The binder covered a largely helical surface of ABC-three component system middle component 6 from Acinetobacter, where nonpolar side chains lay alongside polar residues and neighbouring loops. All structures and effects on binding described here were computed rather than measured.

Target sequence (possibly one domain of the protein): MNNMFVKTENLNFAPPIVGAQILQLFKDQKTNKINVLDIMKHLKSQKKISPKTLYNALIFLYTIDLIDFNEPYVFLKNET

Starting minibinder, 81 residues: MSKRQEVLLEFLQDLAEVMAEIPGKSPDELTPKEQKKVKKVFNKAFKKDPSLKKRLKKIKNNPELAELNKEFMELFEKFAN

Predicted structure:
């Protein structure tokens, strides 16, 4: 269904959309800590994205209180 | 992942699916069927996690992020209340 060339669509690069892909990666790897470069590598393997697109998605997830970012790591926040 | 985090993941995936069906449309351009779909995505998520609405409202506190998410914010303001 999806085509590599359609990855440049604005909807595919919207922060909530990319954010969902980042969350899915955390779920798939059963982890709460991922190196941001590994996140970027994963997203590029599925869609052609820029570092800016990743950064905007991380800001979105941070703003809704889901992650913390302590370079080079992204942490999925635990509930206390 | 916690249960709340899984609810958020499901919400974002549902949102992505709906937004792919209405690209570039403003809330006023949606058909009644499309409006119901958008409302259903928000209502389903808010029922499962009542705190989600407050967390999504935080996006307004960052004007640059709100602009980057303009389509989402328009749907949220129109249909999530």
């Amino acid at each position: 269904m999806n085509n590599m060339f359609v990855k440049t669509e604005n909807l595919n690069f919207a922060p909530p959309i990319v954010g969902a892909q980042i969350l899915q990666l955390f779920k798939d790897q059963k982890t709460n800590k991922i190196n941001v470069l590994d996140i970027m590598k994963h997203l590029k393997s599925q869609k052609k994205i820029s570092p800016k697109t990743l950064y905007n998605a991380l800001i979105f997830l941070y703003t809704i209180d889901l992650i913390d970012f302590n370079e080079p790591y992204v942490f999925l926040k635990n509930e206390t | 992942m916690s249960k709340r985090q899984e609810v958020l993941l499901e919400f974002l995936q549902d949102l992505a699916e709906v937004m792919a069906e209405i690209p570039g449309k403003s809330p006023d351009e949606l058909t009644p069927k499309e409006q119901k779909k958008v409302k259903k995505v928000f209502n389903k998520a808010f029922k499962k996690d009542p705190s989600l609405k407050k967390r999504l409202k935080k996006i307004k506190n960052n004007p640059e992020l709100a602009e980057l998410n303009k389509e989402f914010m328009e749907l949220f303001e129109k249909f999530a209340n």

Initially, the binder's first helix lay along the target's Pro16, Ala20, Leu23 and Leu66, while its third and fourth helices met the target around Phe60. Each trial introduced mutations into the best design so far and was compared with it.

The first trial changed leucine 15 to lysine, arginine 55 to valine and isoleucine 59 to serine, and predicted affinity fell sharply. No reliable complex emerged. In the third helix, the binder's Ile59 had rested on the target's Phe60 and Ile64, which a small polar serine would probably cover poorly. The other two residues had only grazed the target.

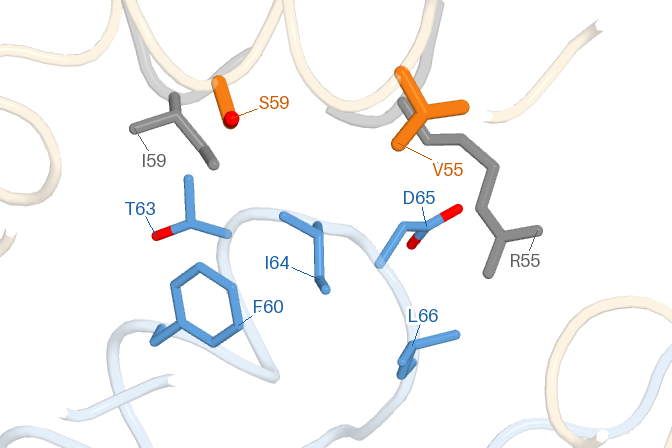
Isoleucine 59 to serine and arginine 55 to valine near the target's Phe60, Ile64 and Asp65, with old side chains gray, new ones orange and target residues blue. Here and below, any dashes link polar atoms that lie close in one sampled model; the description keeps to bonds found in a majority of the models.

The second trial changed glutamine 5 to tryptophan, leucine 12 to asparagine, arginine 55 to methionine and isoleucine 59 to tyrosine. This variant was predicted to bind far worse and could not be placed with confidence. The binder's Leu12 had lain against the target's Pro16, Ala20 and Phe60, a nonpolar setting unlikely to suit an amide, and the new aromatic rings may have crowded the interface.

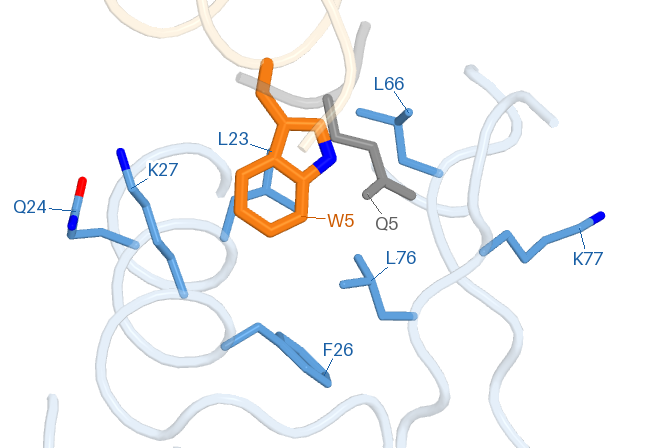
Glutamine 5 to tryptophan near the target's Leu66, Leu76 and Lys77.

The third trial combined arginine 4 to valine, glutamate 6 to tryptophan, leucine 15 to aspartate and leucine 56 to tyrosine. Predicted affinity fell steeply, and the binding mode was uncertain. Tryptophan could not reproduce the salt bridge from the binder's Glu6 to the target's Lys27, although any of the mutations might have contributed.

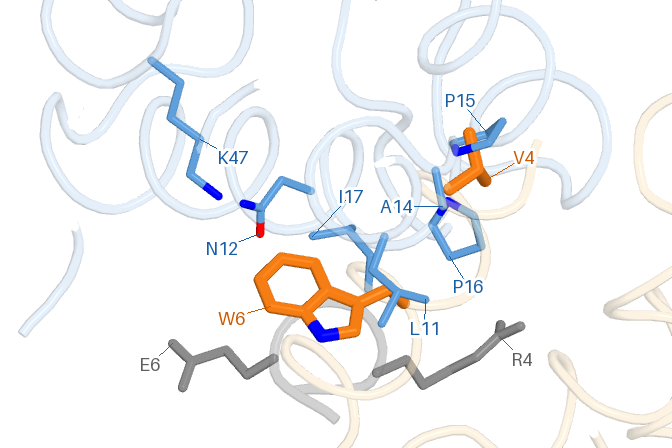
Glutamate 6 to tryptophan and arginine 4 to valine, with the variant laid onto the earlier pose and the target's Leu11, Pro16 and Ile17 drawn.

In the fourth trial, glutamine 5 to alanine, serine 51 to glutamate and leucine 68 to glutamine raised predicted affinity, and all were carried forward. The binder's Ala5 still met the target's Leu76 but gave up packing on Leu66 and a hydrogen bond to the Lys77 backbone. Binder Gln68 only brushed the target's Asn56, where leucine had packed, and Glu51 stayed clear of the interface. The pose shifted, bringing the binder's Glu71 and Phe72 onto the target's Asn12 and Phe13. This reseating may have outweighed the local losses.

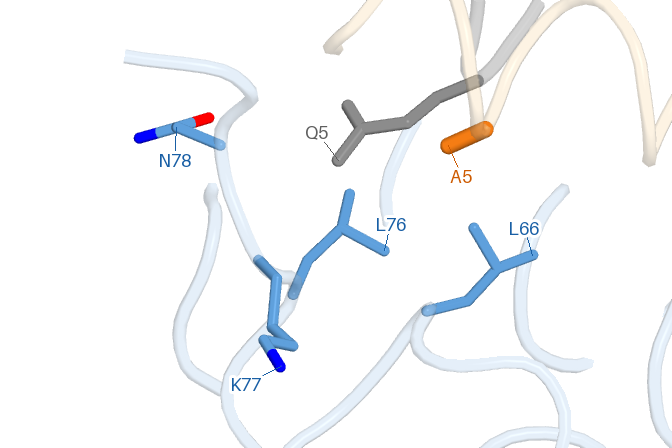
Glutamine 5 to alanine beside the target's Leu66, Leu76 and Lys77.

The fifth trial, asparagine 43 to glutamine, left predicted affinity essentially unchanged and was not kept. Neither amide made lasting contact with the target from this site in the second helix.

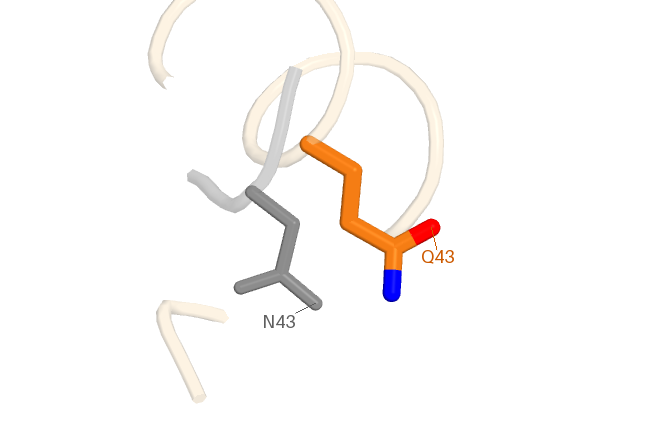
Asparagine 43 to glutamine, with no target residue close enough to be drawn.

The sixth trial changed leucine 9 to tyrosine, isoleucine 59 to tryptophan, leucine 65 to isoleucine and asparagine 69 to isoleucine. The result was predicted to bind much worse and had no dependable pose. The binder's Leu9 had fitted against the target's Ala20, Leu23 and Gln24, and rings there and at binder position 59 may have been too bulky.

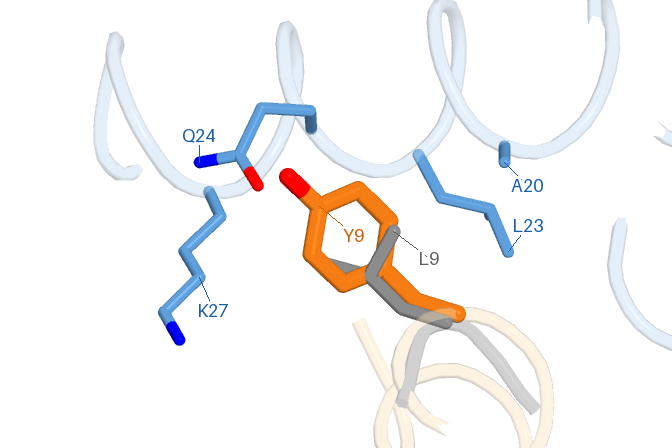
Leucine 9 to tyrosine, with the variant laid onto the earlier pose beside the target's Ala20, Leu23 and Gln24.

With leucine 8 to alanine, leucine 9 to serine and leucine 75 to valine, the seventh trial lowered predicted affinity. Each shorter side chain reached less of the target. Of their former packing partners, binder Ala8 kept only Leu66 and Ser9 only Leu23, while Val75 scarcely met Phe13. New packing elsewhere along the first helix apparently did not compensate.

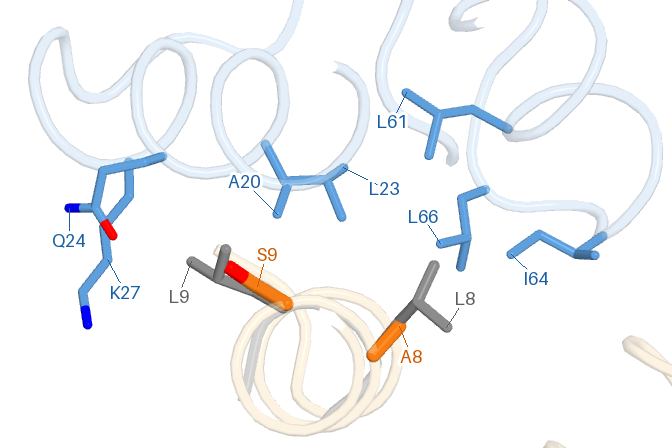
Leucine 9 to serine and leucine 8 to alanine near the target's Ala20, Leu23, Ile64 and Leu66.

The eighth trial introduced methionine 1 to serine, leucine 8 to lysine, leucine 15 to alanine and asparagine 69 to glycine. Predicted affinity fell a long way. The binder's N-terminal residue let go of the target's Lys27 and Leu76, and the pose moved. Binder Lys8 gained a salt bridge to the target's Asp65 but left Leu23, and its charge may have been costly beside the target's nonpolar Ile64 and Leu66.

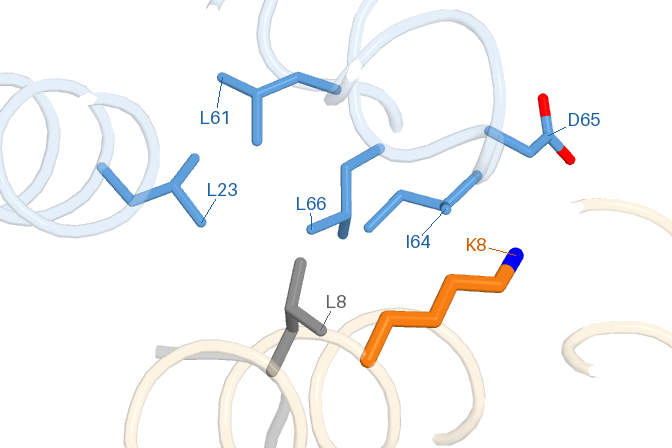
Leucine 8 to lysine among the target's Leu23, Ile64, Asp65 and Leu66.

The ninth trial combined proline 32 to lysine, asparagine 43 to glutamine, alanine 45 to glycine and lysine 60 to alanine. It was predicted to bind better and became the best design so far. None of these residues held a steady contact with the target, so the effect was presumably indirect. In a shifted pose, the binder's Arg4 hydrogen-bonded to the target's Ile64 backbone and its Arg55 formed a salt bridge with Asp65. Binder Leu12 regained the target's Phe60, while Leu8 lost some packing.

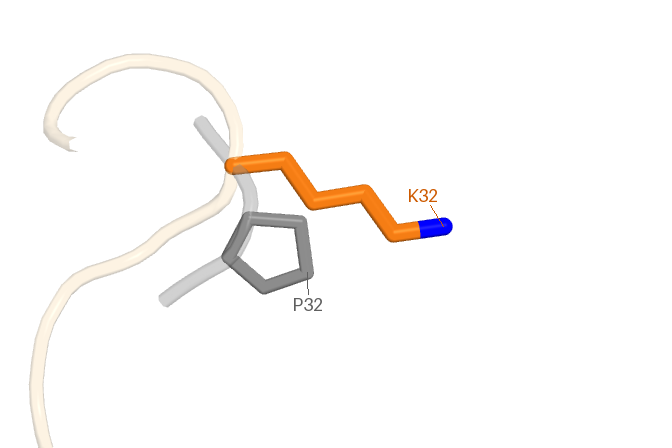
Proline 32 to lysine, with no target residue near enough to be shown.

In the tenth trial, leucine 15 to isoleucine alone increased predicted affinity and was retained. Leucine had just grazed the target's Pro16 and isoleucine made no persistent contact, so the contacts did not explain the gain. This first-helix position may instead have influenced the binder's own packing.

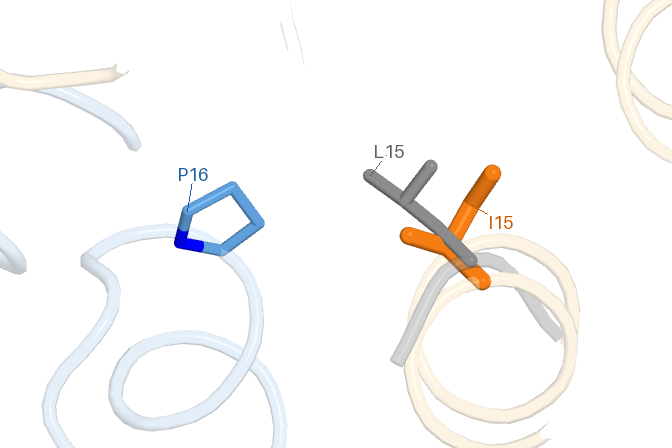
Leucine 15 to isoleucine near the target's Pro16.

The eleventh trial changed lysine 3 to tyrosine, glutamate 29 to arginine, leucine 65 to methionine and asparagine 69 to alanine. Predicted affinity dropped sharply. Yet the binder's flexible Met65 spread over the target's Pro15, Asn56, Ile59 and Phe60, much further than leucine had. Meanwhile, binder Arg4 lost its bond to the target's Ile64 backbone and Arg55 stopped packing on Asp65, losses that may have mattered more.

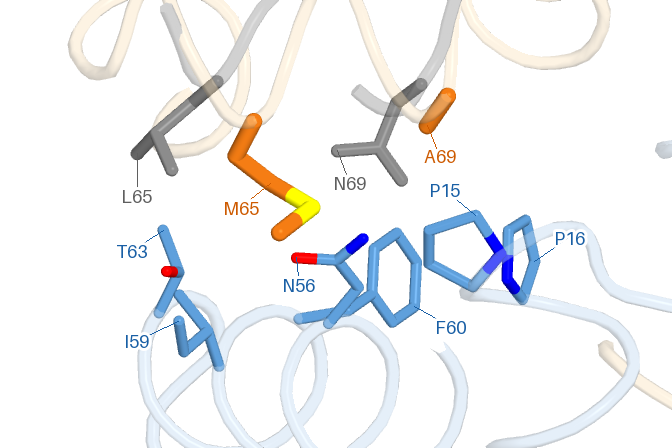
Leucine 65 to methionine and asparagine 69 to alanine near the target's Pro15, Asn56, Ile59 and Phe60.

Serine 2 to valine, arginine 4 to lysine, leucine 56 to methionine and isoleucine 59 to valine made up the twelfth trial, which was predicted to bind far worse. The binder's Arg4 had hydrogen-bonded to the backbone of the target's Ile64 and Asp65, whereas lysine found no stable partner. Arginine's broad guanidinium group can bridge neighbouring carbonyls, so charge alone was probably insufficient. Binder Val59 also lost the target's Thr63, and the salt bridge to the target's Lys27 disappeared.

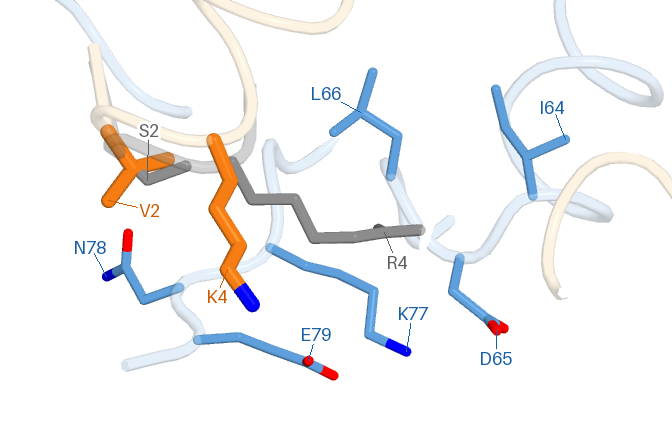
Arginine 4 to lysine and serine 2 to valine near the target's Ile64, Asp65 and Glu79.

The thirteenth trial brought together arginine 4 to lysine, glutamine 13 to lysine, isoleucine 59 to leucine and glutamine 68 to aspartate. The fall in predicted affinity was large. Binder Lys13 preserved the hydrogen bond to the target's Gln24, and Leu59 still met Phe60 and Thr63. However, binder Lys4 lay on the target's Thr80 without arginine's backbone bonds, and the shorter Asp68 hardly reached Asn56.

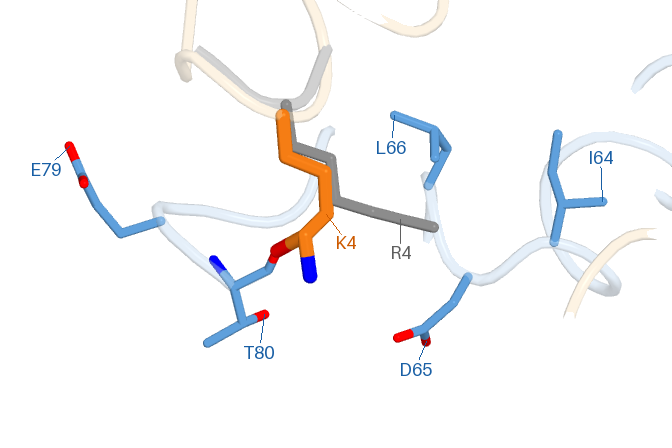
Arginine 4 to lysine near the target's Ile64, Asp65 and Thr80.

In the fourteenth trial, alanine 16 to arginine, glutamate 29 to aspartate, leucine 65 to tyrosine and glutamine 68 to tryptophan greatly reduced predicted affinity. Binder Arg16 and Trp68 kept their predecessors' partners, the target's Ile17 and Asn56, while Tyr65 settled on the target's Ile59. Binder Met1 lost the target's Phe26, but the contacts did little to explain so large a decline.

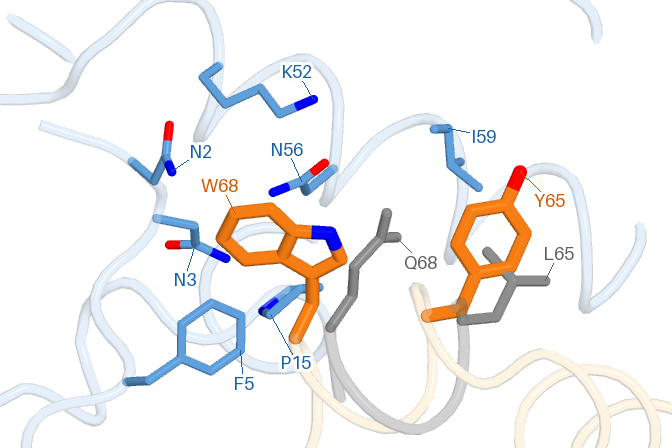
Glutamine 68 to tryptophan and leucine 65 to tyrosine near the target's Pro15, Asn56 and Ile59.

The fifteenth trial changed leucine 9 to serine, methionine 19 to arginine, glutamate 29 to methionine and glutamine 68 to asparagine, and was predicted to bind worse. Binder Asn68 added a hydrogen bond to the target's Asn56, and Arg19 traded the target's Leu11 for Phe13 and Ile17. As before, binder Ser9 did not pack on the target's Ala20 or Gln24, a plausible cost.

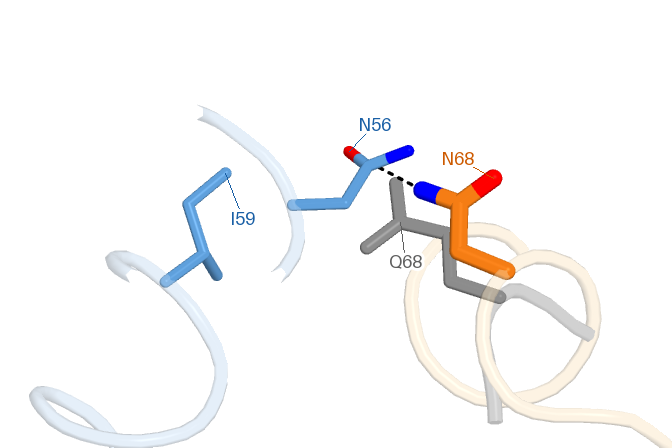
Glutamine 68 to asparagine beside the target's Asn56 and Ile59.

With arginine 55 to lysine, lysine 58 to leucine and leucine 65 to lysine in the sixteenth trial, predicted affinity declined. Binder Lys55 still lay on the target's Ile64 but lost the salt bridge to Asp65, perhaps because it reached less far than arginine. A new hydrogen bond from binder Lys65 to the target's Thr63 apparently did not offset this.

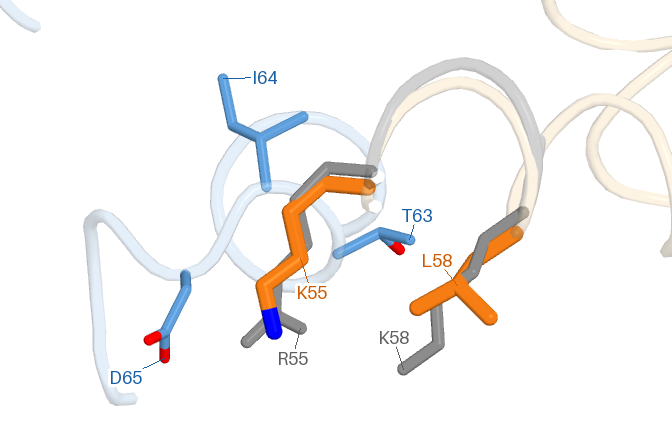
Arginine 55 to lysine and lysine 58 to leucine near the target's Thr63, Ile64 and Asp65.

The seventeenth trial introduced alanine 5 to glutamate, leucine 9 to glutamate and lysine 47 to leucine. This design was predicted to bind much worse. In an altered pose, binder Glu9 paired with the target's Lys27 and Asn78 but left Ala20 and Gln24. Binder Glu5 left the target's Leu76, and Met1 came away from Leu23, Phe26 and Lys27. The new polar bonds seemed a poor exchange for that packing.

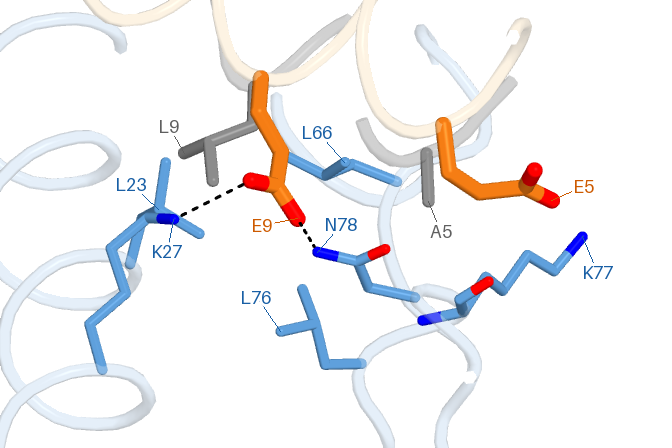
Leucine 9 to glutamate and alanine 5 to glutamate, with the old binder laid onto the new pose near the target's Leu23, Lys27, Leu76 and Asn78.

The eighteenth trial changed lysine 3 to tryptophan, arginine 4 to glutamate and alanine 5 to serine, and predicted affinity fell steeply. Binder Glu4 could not donate arginine's hydrogen bonds and may have been repelled by the target's Asp65 and Glu79. Binder Ser5 no longer packed on the target's Leu76.

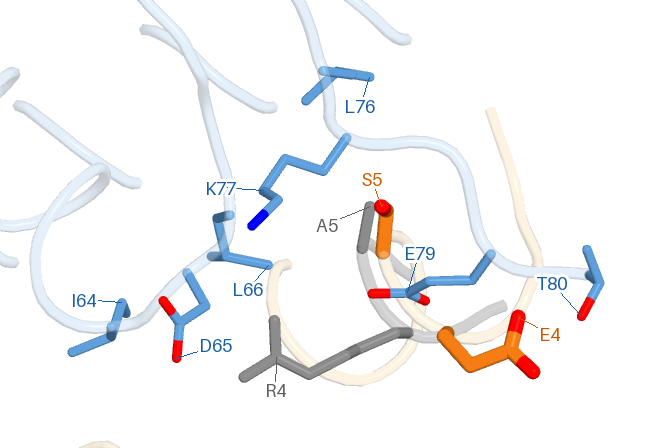
Arginine 4 to glutamate and alanine 5 to serine near the target's Asp65, Leu76 and Glu79.

The best design overall came from the tenth trial and included the mutations of the fourth and ninth. Its interface was modelled with confidence, and it was predicted to bind far better than the starting design.

Final sequence: MSKRAEVLLEFLQDIAEVMAEIPGKSPDELTKKEQKKVKKVFQKGFKKDPELKKRLKKIANNPELAEQNKEFMELFEKFAN

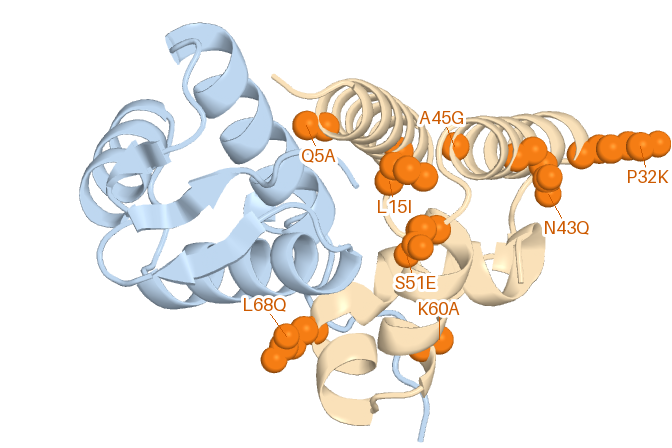
The final complex, with the target pale blue, the binder pale orange and side chains differing from the start shown as orange spheres.

Because most mutations came in groups, the preferences of individual positions remained inferences. The predictions favored nonpolar binder side chains over the target's hydrophobic surface: Met1 on Leu23 and Phe26, a small Ala5 on Leu76, Leu8 on Leu66, Leu9 on Ala20 and Leu23, and Leu12, Ile59 and Phe72 around Phe60. They also favored specific polar binder residues: Arg4 bonded to the backbone of the target's Ile64 and Asp65, Arg55 paired with Asp65, Glu6 paired with Lys27, and Gln68 resting on Asn56. Isoleucine was preferred at binder position 15, despite making no steady contact. The changes to avoid, according to the predictions, were replacing either arginine even with lysine, shortening or charging the leucines at binder positions 8 and 9, and placing bulky rings at positions 5, 9 or 59.